Client: The target is a SnoaL-like protein from Pseudonocardiaceae.
Target sequence: MSDLGSTPLGVAVRDTTRQEIAEWFAQYDALVPTADVERMAELAVFPLNEVTDSADGTGSANQTDRADYLQVMRAQLGSAPADLDMRVTRTPIFLSENIVLVVSDGTMTAAGQTVPMHYADVLIRVAGQWRFQTQIQAGWG
Starting minibinder, the first working design: VIDLLDEGISLEEKVRYLRENVDTLGPEAELHFWVFYVEAESYLRRNPRVSPRFRELAEEAERLWRRFRAIMAARRR

Computed backbone of the complex, before any changes:
């Protein structure tokens, strides 16, 4: 029987592995404001797994190829508010030295308005490099 | 004025509001509008079995967002 209380679910990993993930997200976060979607795509595995749900209580998943990823990210990031400020706190949960679930909590701010963000990603190590394998965002109701 | 991020307000009502108001909305609407557009598009990408009506509304939301952005850019000139 699993306990859903406060006990951490992840496993201990080397401090250097934890540092790799921190630096990886620092790199990713620096790329996002530049809208350099080609470099962002190098940080993912394709087809990229994407997960959501709906207000009717049903989960859904789909896969996005590289061409679609580039098109969508270019459109979204290219049209973002010019004064967009994003603040994100990330909580890694390692399942092994090569698999991590990262929960992200933060805010977006522009023109004095603030919107919360909550999402998660699964990253895997592929040929020595960390890459998004799954991106998870709760659905639109 | 409606909250575009309120889950209690239907997609149709949100898009109707935007359609009726895109030409008069000010910069204070920009963040919520962008987030609404991004969330609608992201949901389409993650849910291959959305209704045709949902798809139409989400695509209209994208067109309205692009129009609003062009209006904001023109005002800054």
């Amino acid at each position: 029987m699993s306990d859903l209380g406060s006990t951490p679910l992840g496993v201990a990993v080397r401090d250097t592995t934890r540092q790799e993930i921190a630096e990886w997200f620092a790199q990713y976060d620096a790329l996002v404001p530049t809208a350099d979607v080609e470099r962002m795509a190098e940080l993912a595995v394709f087809p990229l797994n994407e997960v959501t749900d709906s207000a009717d209580g049903t989960g859904s998943a789909n896969q996005t190829d590289r061409a679609d990823y580039l098109q969508v990210m270019r459109a979204q990031l290219g049209s973002a508010p010019a004064d967009l400020d994003m603040r994100v706190t990330r909580t890694p949960i390692f399942l092994s030295e090569n698999i991590v679930l990262v929960v992200s909590d933060g805010t977006m701010t522009a023109a004095g308005q603030t919107v919360p963000m909550h999402y998660a990603d699964v990253l895997i190590r592929v040929a020595g490099q960390w890459r998004f394998q799954t991106q998870i965002q709760a659905g639109w109701g | 004025v409606i909250d575009l991020l309120d889950e209690g307000i239907s997609l149709e009502e949100k898009v109707r509001y935007l359609r009726e108001n895109v030409d008069t909305l000010g910069p204070e609407a920009e963040l919520h509008f962008w987030v609404f557009y991004v969330e609608a598009e992201s949901y389409l990408r993650r849910n291959p079995r959305v209704s045709p009506r949902f798809r139409e509304l989400a695509e209209e939301a994208e067109r309205l967002w692009r129009r609003f952005r062009a209006i904001m850019a023109a005002r800054r000139r």

Consultant: Everything said here about structure and binding is what a structure prediction model leads us to expect; none of it is measured, and real binding may differ.

Client: Take R66A first. Arg66 sits on the binder's third helix and only grazes the target's Ala75. With the substitution in place, is the complex more or less stable?

Consultant: About equally stable, by prediction, so the working design keeps Arg66. Ala66 has no steady contact with the target. The binder's Trp34 gains a hydrogen bond to the target's Ser79, while Arg45 gives up some contact with Glu50. Arg66 probably matters little because it had so little contact to lose.

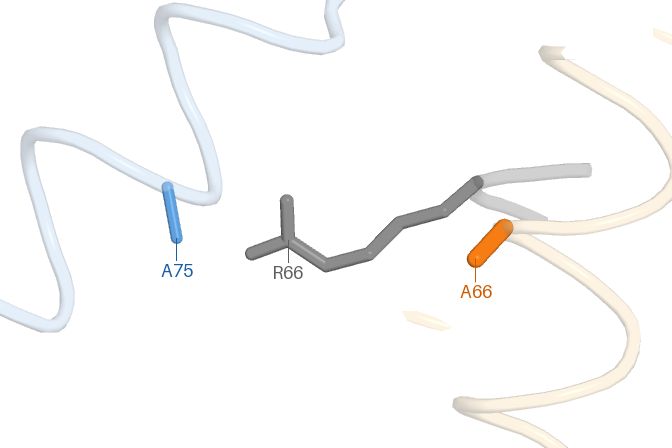
Close-up of R66A, with the old side chain in gray, the new one in orange and the target's Ala75 in blue. Each close-up shows one of several predicted models, with close polar atoms joined by dashes; the text follows the consensus of the predictions, so the two can differ.

Client: Next, S42N. Ser42 is on the binder's second helix, lightly touching the target's Gln76 and Gln137. Is this mutant worse at binding than the working design?

Consultant: No, it is predicted to be better, and Asn42 joins the working design. Asn42 hydrogen-bonds to both glutamines, and the binder's Arg46 also gains a hydrogen bond to Gln137. The likely reason is that asparagine's longer polar side chain suits a polar patch that serine hardly reaches.

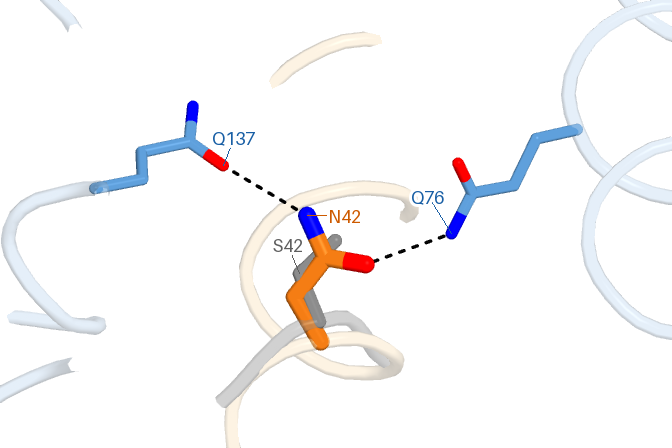
Close-up of S42N beside the target's Gln76 and Gln137.

Client: Now R45I, also on helix 2. Arg45 forms a salt bridge with the target's Glu50, lies against Thr64 and Val72, and makes a hydrogen bond from its backbone to Asn62. Could isoleucine boost binding?

Consultant: No, it is predicted to weaken binding, so Arg45 stays. Ile45 keeps only the contact with Val72. Nearby, the binder's His32, Tyr37 and Glu41 lose contacts with Val115, Gln76 and Val72. An uncharged side chain cannot pair with Glu50, which probably accounts for at least part of the predicted loss.

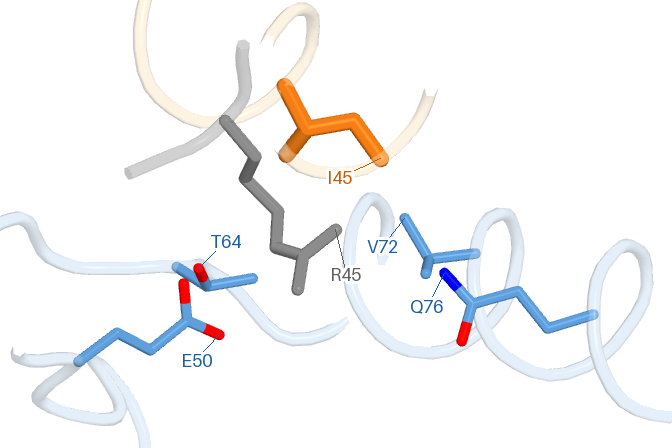
Close-up of R45I near the target's Glu50, Thr64, Val72 and Gln76.

Client: What about W65F? Trp65, on helix 3, both touches the target's Ser79 and hydrogen-bonds to it. Does the substitution do anything to binding?

Consultant: Not really; the prediction is neutral, and Trp65 remains. Phe65 still rests against Ser79 but cannot make the hydrogen bond. The binder's Trp34 now bonds to Ser79 instead, which may compensate.

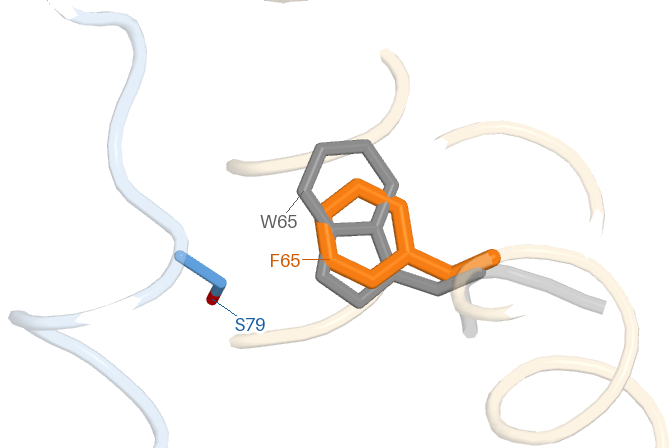
Close-up of W65F at the target's Ser79.

Client: Consider a double substitution on helix 2, F36N/Y37V. Phe36 lies against the target's Trp140, and Tyr37 against Gln76. Does this mutant hold the target more firmly than the working design?

Consultant: No, far less firmly, according to the prediction, and neither change is kept. Asn36 and Val37 both lack steady target contacts. The binder's Leu11 also comes away from Trp140, although Asn42 moves onto it. Losing two aromatic side chains at once is a plausible cause, but the pair cannot tell us which loss matters more.

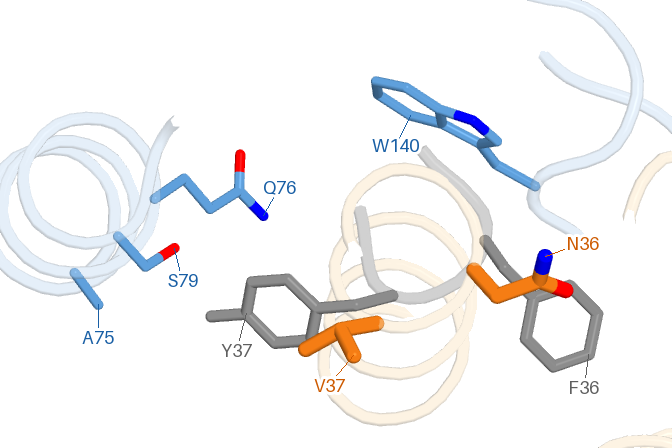
Close-up of F36N/Y37V near the target's Ala75, Gln76, Ser79 and Trp140.

Client: On helix 3, Phe54 just brushes the target's Trp140. How does the F54T mutant stack up against the working design?

Consultant: Ahead of it, by prediction, so Thr54 is carried forward. Thr54 makes a fuller contact with Trp140 than phenylalanine did. The smaller side chain may simply fit better there, though one modest contact change is thin evidence for a reason.

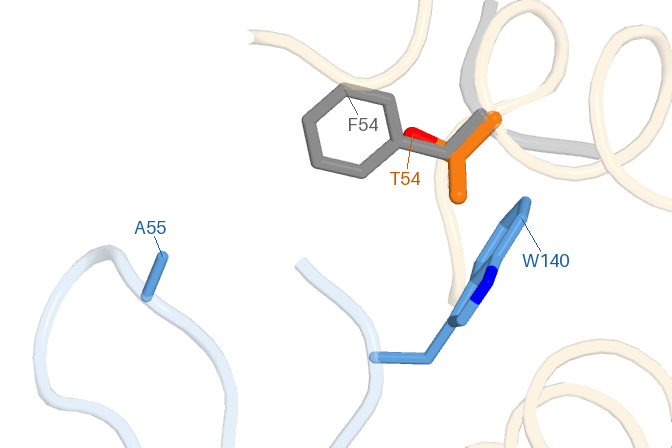
Close-up of F54T near the target's Ala55 and Trp140.

Client: Then Y43I/R46I, two more positions on helix 2. Tyr43 touches the target's Ser54, Gly139 and Trp140. Arg46 contacts Thr52, forms a salt bridge with Glu50, hydrogen-bonds to Gln137, and bonds through its backbone to Ser60. Is the complex more or less stable?

Consultant: Less stable, the model predicts, so both original residues stay. Ile43 touches Trp140 and Gly141, while Ile46 lies against Glu50, Thr52 and Trp140. The binder's Leu11 and Phe36 lose their contacts with Trp140. The rearrangement around that tryptophan may be costly, but this mutant does not separate the two substitutions.

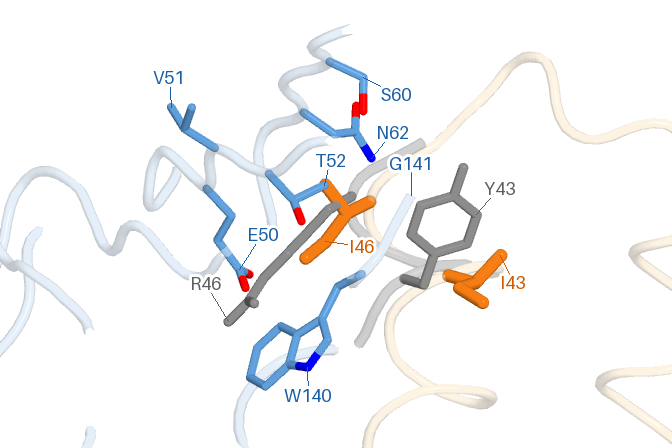
Close-up of Y43I/R46I near the target's Glu50, Val51, Thr52, Ser60, Asn62, Trp140 and Gly141.

Client: Trp34, on helix 2, lies against the target's Ala80, Pro81 and Leu84, and hydrogen-bonds to Ser79 and to the backbone of Gln76. Is W34L worse at binding than the working design?

Consultant: Yes, far worse, by prediction, and Trp34 stays. The model does not settle on a reliable placement for this mutant, so its new contacts cannot be read. Leucine is smaller and cannot hydrogen-bond through its side chain, which is the likeliest explanation.

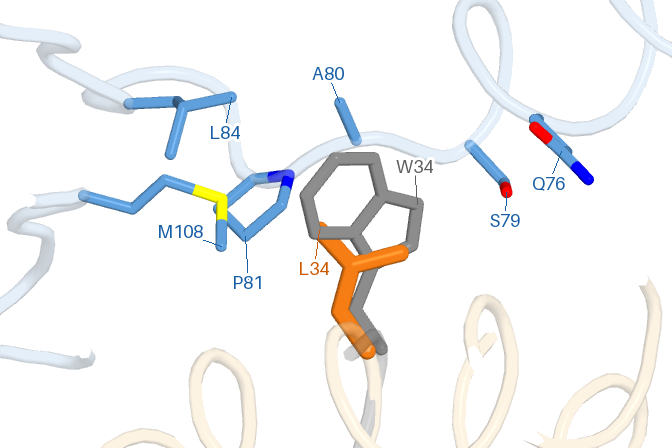
Close-up of W34L, laid onto the earlier design's pose, near the target's Gln76, Ser79, Ala80, Pro81, Leu84 and Met108.

Client: Y43I returns, now paired with a helix 3 substitution: Y43I/R69K. Tyr43 still touches Ser54, Gly139 and Trp140, and Arg69 rests against the target's Ser79. Could the pair boost binding?

Consultant: No, the pair is predicted to weaken it, and neither change is adopted. Ile43 touches Trp140 and Gly141, and Lys69 hydrogen-bonds to the backbone of Ser79. Meanwhile, Leu11 again leaves Trp140 and Gly141. Lysine's new bond evidently does not rescue the mutant, but the pair alone does not assign the blame.

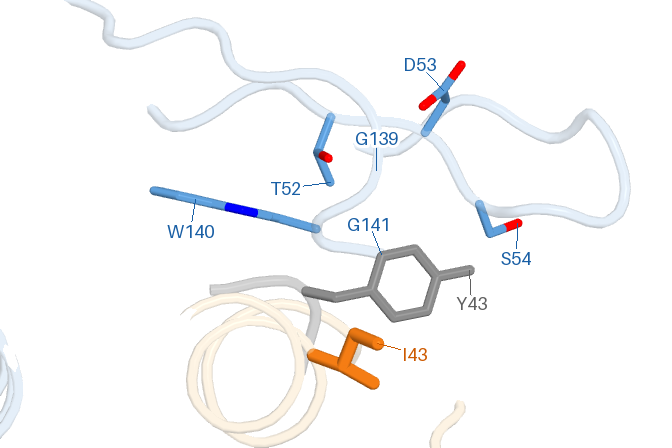
Close-up of Y43I from the Y43I/R69K mutant, near the target's Thr52, Asp53, Ser54, Gly139, Trp140 and Gly141.

Client: So test Y43I alone, with Tyr43 making the same contacts as before. Does it do anything to binding?

Consultant: Yes, it is predicted to weaken it greatly, and Tyr43 stays. Ile43 again touches Trp140 and Gly141 but not Ser54 or Gly139, and Leu11 again loses its place. This isolates the substitution: isoleucine is a predicted liability here by itself. A likely reason is that it lacks the aromatic ring tyrosine sets beside Trp140.

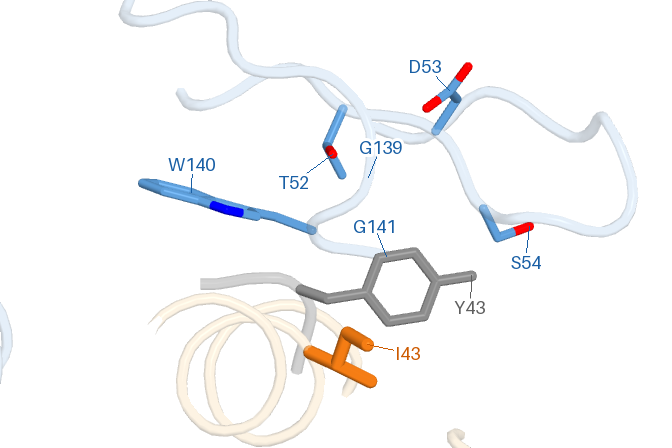
Close-up of Y43I as a single substitution, near the target's Thr52, Asp53, Ser54, Gly139, Trp140 and Gly141.

Client: Try leucine at that position, along with a neighbor on helix 2: E39L/Y43L. Glu39 lies against the target's Trp140, and Tyr43 is as before. Is the target held more firmly than by the working design?

Consultant: No, less firmly, by prediction, so both residues stay. Leu39 reaches Gly139 as well as Trp140, but Leu43 has only faint contact with Ser54 and Trp140. Leucine, like isoleucine, has no aromatic ring to offer at position 43, though the contribution of E39L remains unknown.

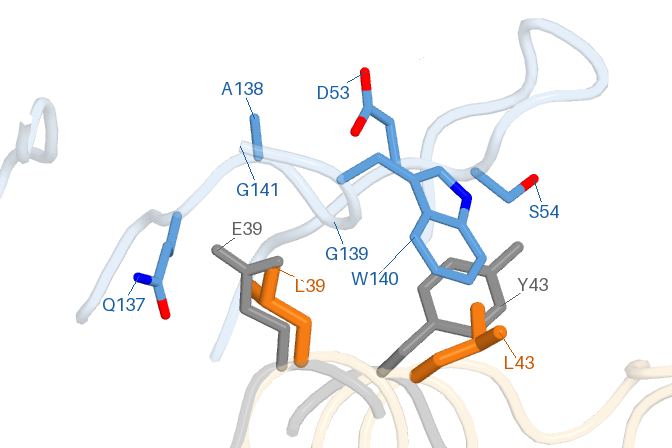
Close-up of E39L/Y43L near the target's Asp53, Ser54, Gln137, Ala138, Gly139, Trp140 and Gly141.

Client: Pro27, on helix 2, has slight contact with the target's Ala111. How does P27L compare with the working design?

Consultant: Roughly level, by prediction, so proline stays. Leu27 makes a firmer contact with Ala111, but the binder's Glu30 now sits close to the target's Asp83, which carries the same charge. The two effects may offset each other.

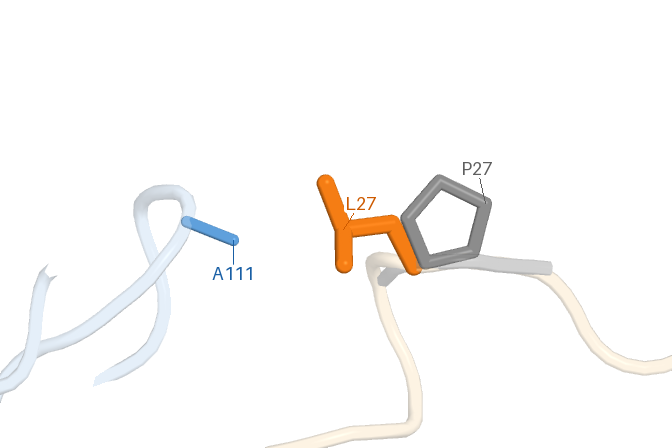
Close-up of P27L at the target's Ala111.

Client: Now combine R46I/R69K, leaving Tyr43 alone. Arg46 has its salt bridge with Glu50, its bond to Gln137, its contact with Thr52 and its backbone bond to Ser60; Arg69 touches Ser79. Is the complex more or less stable?

Consultant: More stable, the model predicts, and both substitutions enter the working design. Ile46 lies against Glu50, Val51, Thr52 and Ala61 and keeps the backbone bond to Ser60. Lys69 touches Ser79 and hydrogen-bonds to its backbone. Isoleucine's greasy side chain probably suits Val51 and Ala61, but the gain belongs to the pair, since neither substitution is tested alone.

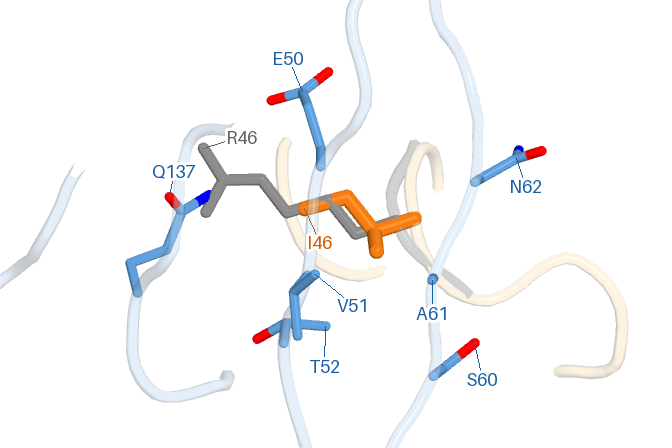
Close-up of R46I from the R46I/R69K mutant, near the target's Glu50, Val51, Thr52, Ser60, Ala61, Asn62 and Gln137.

Client: Next is L11F/E41L. Leu11, on helix 1, lies against the target's Trp140 and Gly141. Glu41, on helix 2, touches Val72 and hydrogen-bonds to Gln76. Is this mutant worse at binding than the working design?

Consultant: Yes, it is predicted to be far worse, and neither change is kept. Phe11 has no steady target contact, and Leu41 keeps Val72 but cannot hydrogen-bond to Gln76. Phe36 also loses its contacts with Trp140. Either substitution could contribute, and nothing here separates them.

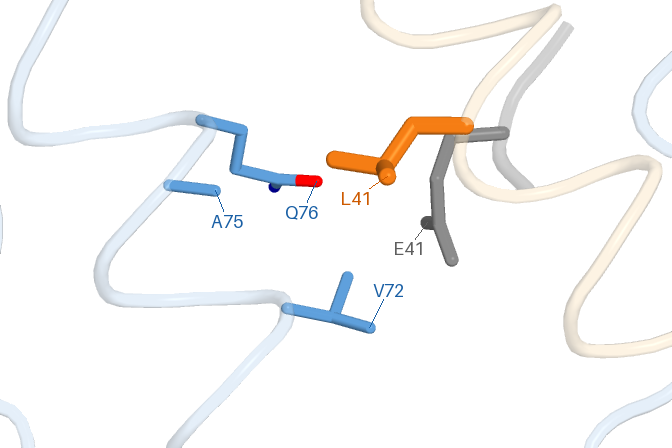
Close-up of E41L from the L11F/E41L mutant, near the target's Val72, Ala75 and Gln76.

Client: His32, on helix 2, lies against the target's Val115. Could H32K boost binding?

Consultant: No, binding is predicted to stay level, and His32 remains. Lys32 still touches Val115, while the neighboring Leu31 and Val35 lose small contacts with Thr114 and Val115. Lysine's long carbon chain can plausibly cover the valine much as histidine does.

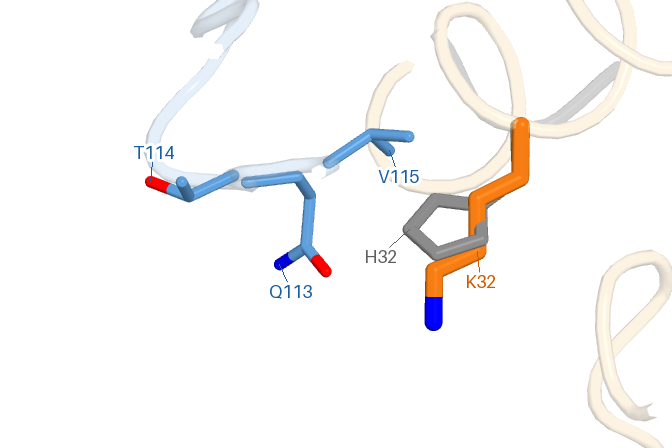
Close-up of H32K near the target's Gln113, Thr114 and Val115.

Client: Finally, L11N, with Leu11 still against Trp140 and Gly141. Does this do anything to binding?

Consultant: Not really; it is predicted to be neutral, so leucine stays. Asn11 touches Trp140 and hydrogen-bonds to its backbone, but Phe36 loses its own backbone bond to Trp140, and Thr54 loses contact there. The new polar bond may roughly pay for those losses.

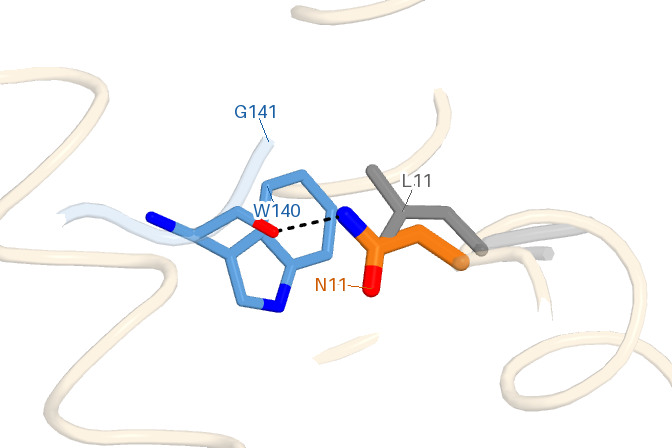
Close-up of L11N near the target's Trp140 and Gly141.

Client: Which design is the overall best?

Consultant: The one carrying S42N, F54T, R46I and R69K, which is predicted to bind far better than the starting design.
Final sequence: VIDLLDEGISLEEKVRYLRENVDTLGPEAELHFWVFYVEAENYLRINPRVSPRTRELAEEAERLWRRFKAIMAARRR

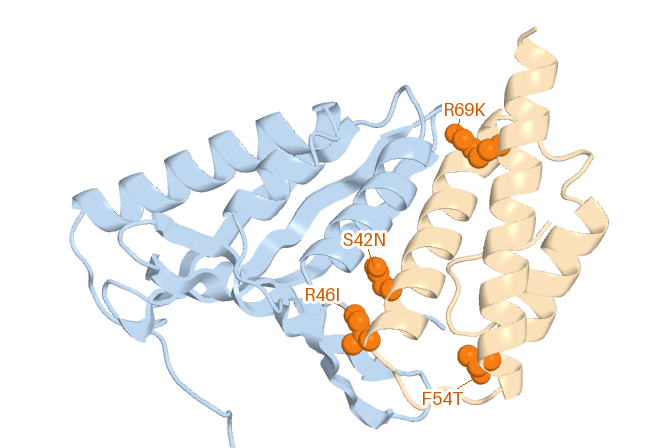
The whole final complex, with the target in pale blue, the binder in pale orange and the side chains that differ from the start as orange spheres.

Client: What, then, does this target want from a binder?

Consultant: The predictions favor a second helix that carries most of the interface. Position 34 calls for a large aromatic that can also hydrogen-bond; tryptophan fills the site around Gln76, Ala80, Pro81 and Leu84, and leucine is predicted to fare far worse. Position 43 favors tyrosine beside Trp140: isoleucine is predicted to lose ground alone and in both pairs, and so is leucine alongside E39L. Position 45 favors a positive charge for Glu50.

Position 42 favors a polar side chain that reaches Gln76. Position 46 accepts a greasy one against Val51 and Ala61, at least alongside Lys69, whose own share is unresolved. At position 54, threonine is favored over phenylalanine.

Keeping Phe36, Tyr37 and Glu41 is prudent, though their losses are seen only in combinations. Position 11 tolerates asparagine; phenylalanine is doubtful there, having been tried only with E41L. Positions 27, 32, 65 and 66 tolerate the single changes tried, so they offer little predicted gain so far. Above all, the predictions favor not trading away the aromatics at 34 and 43 or the charge at 45.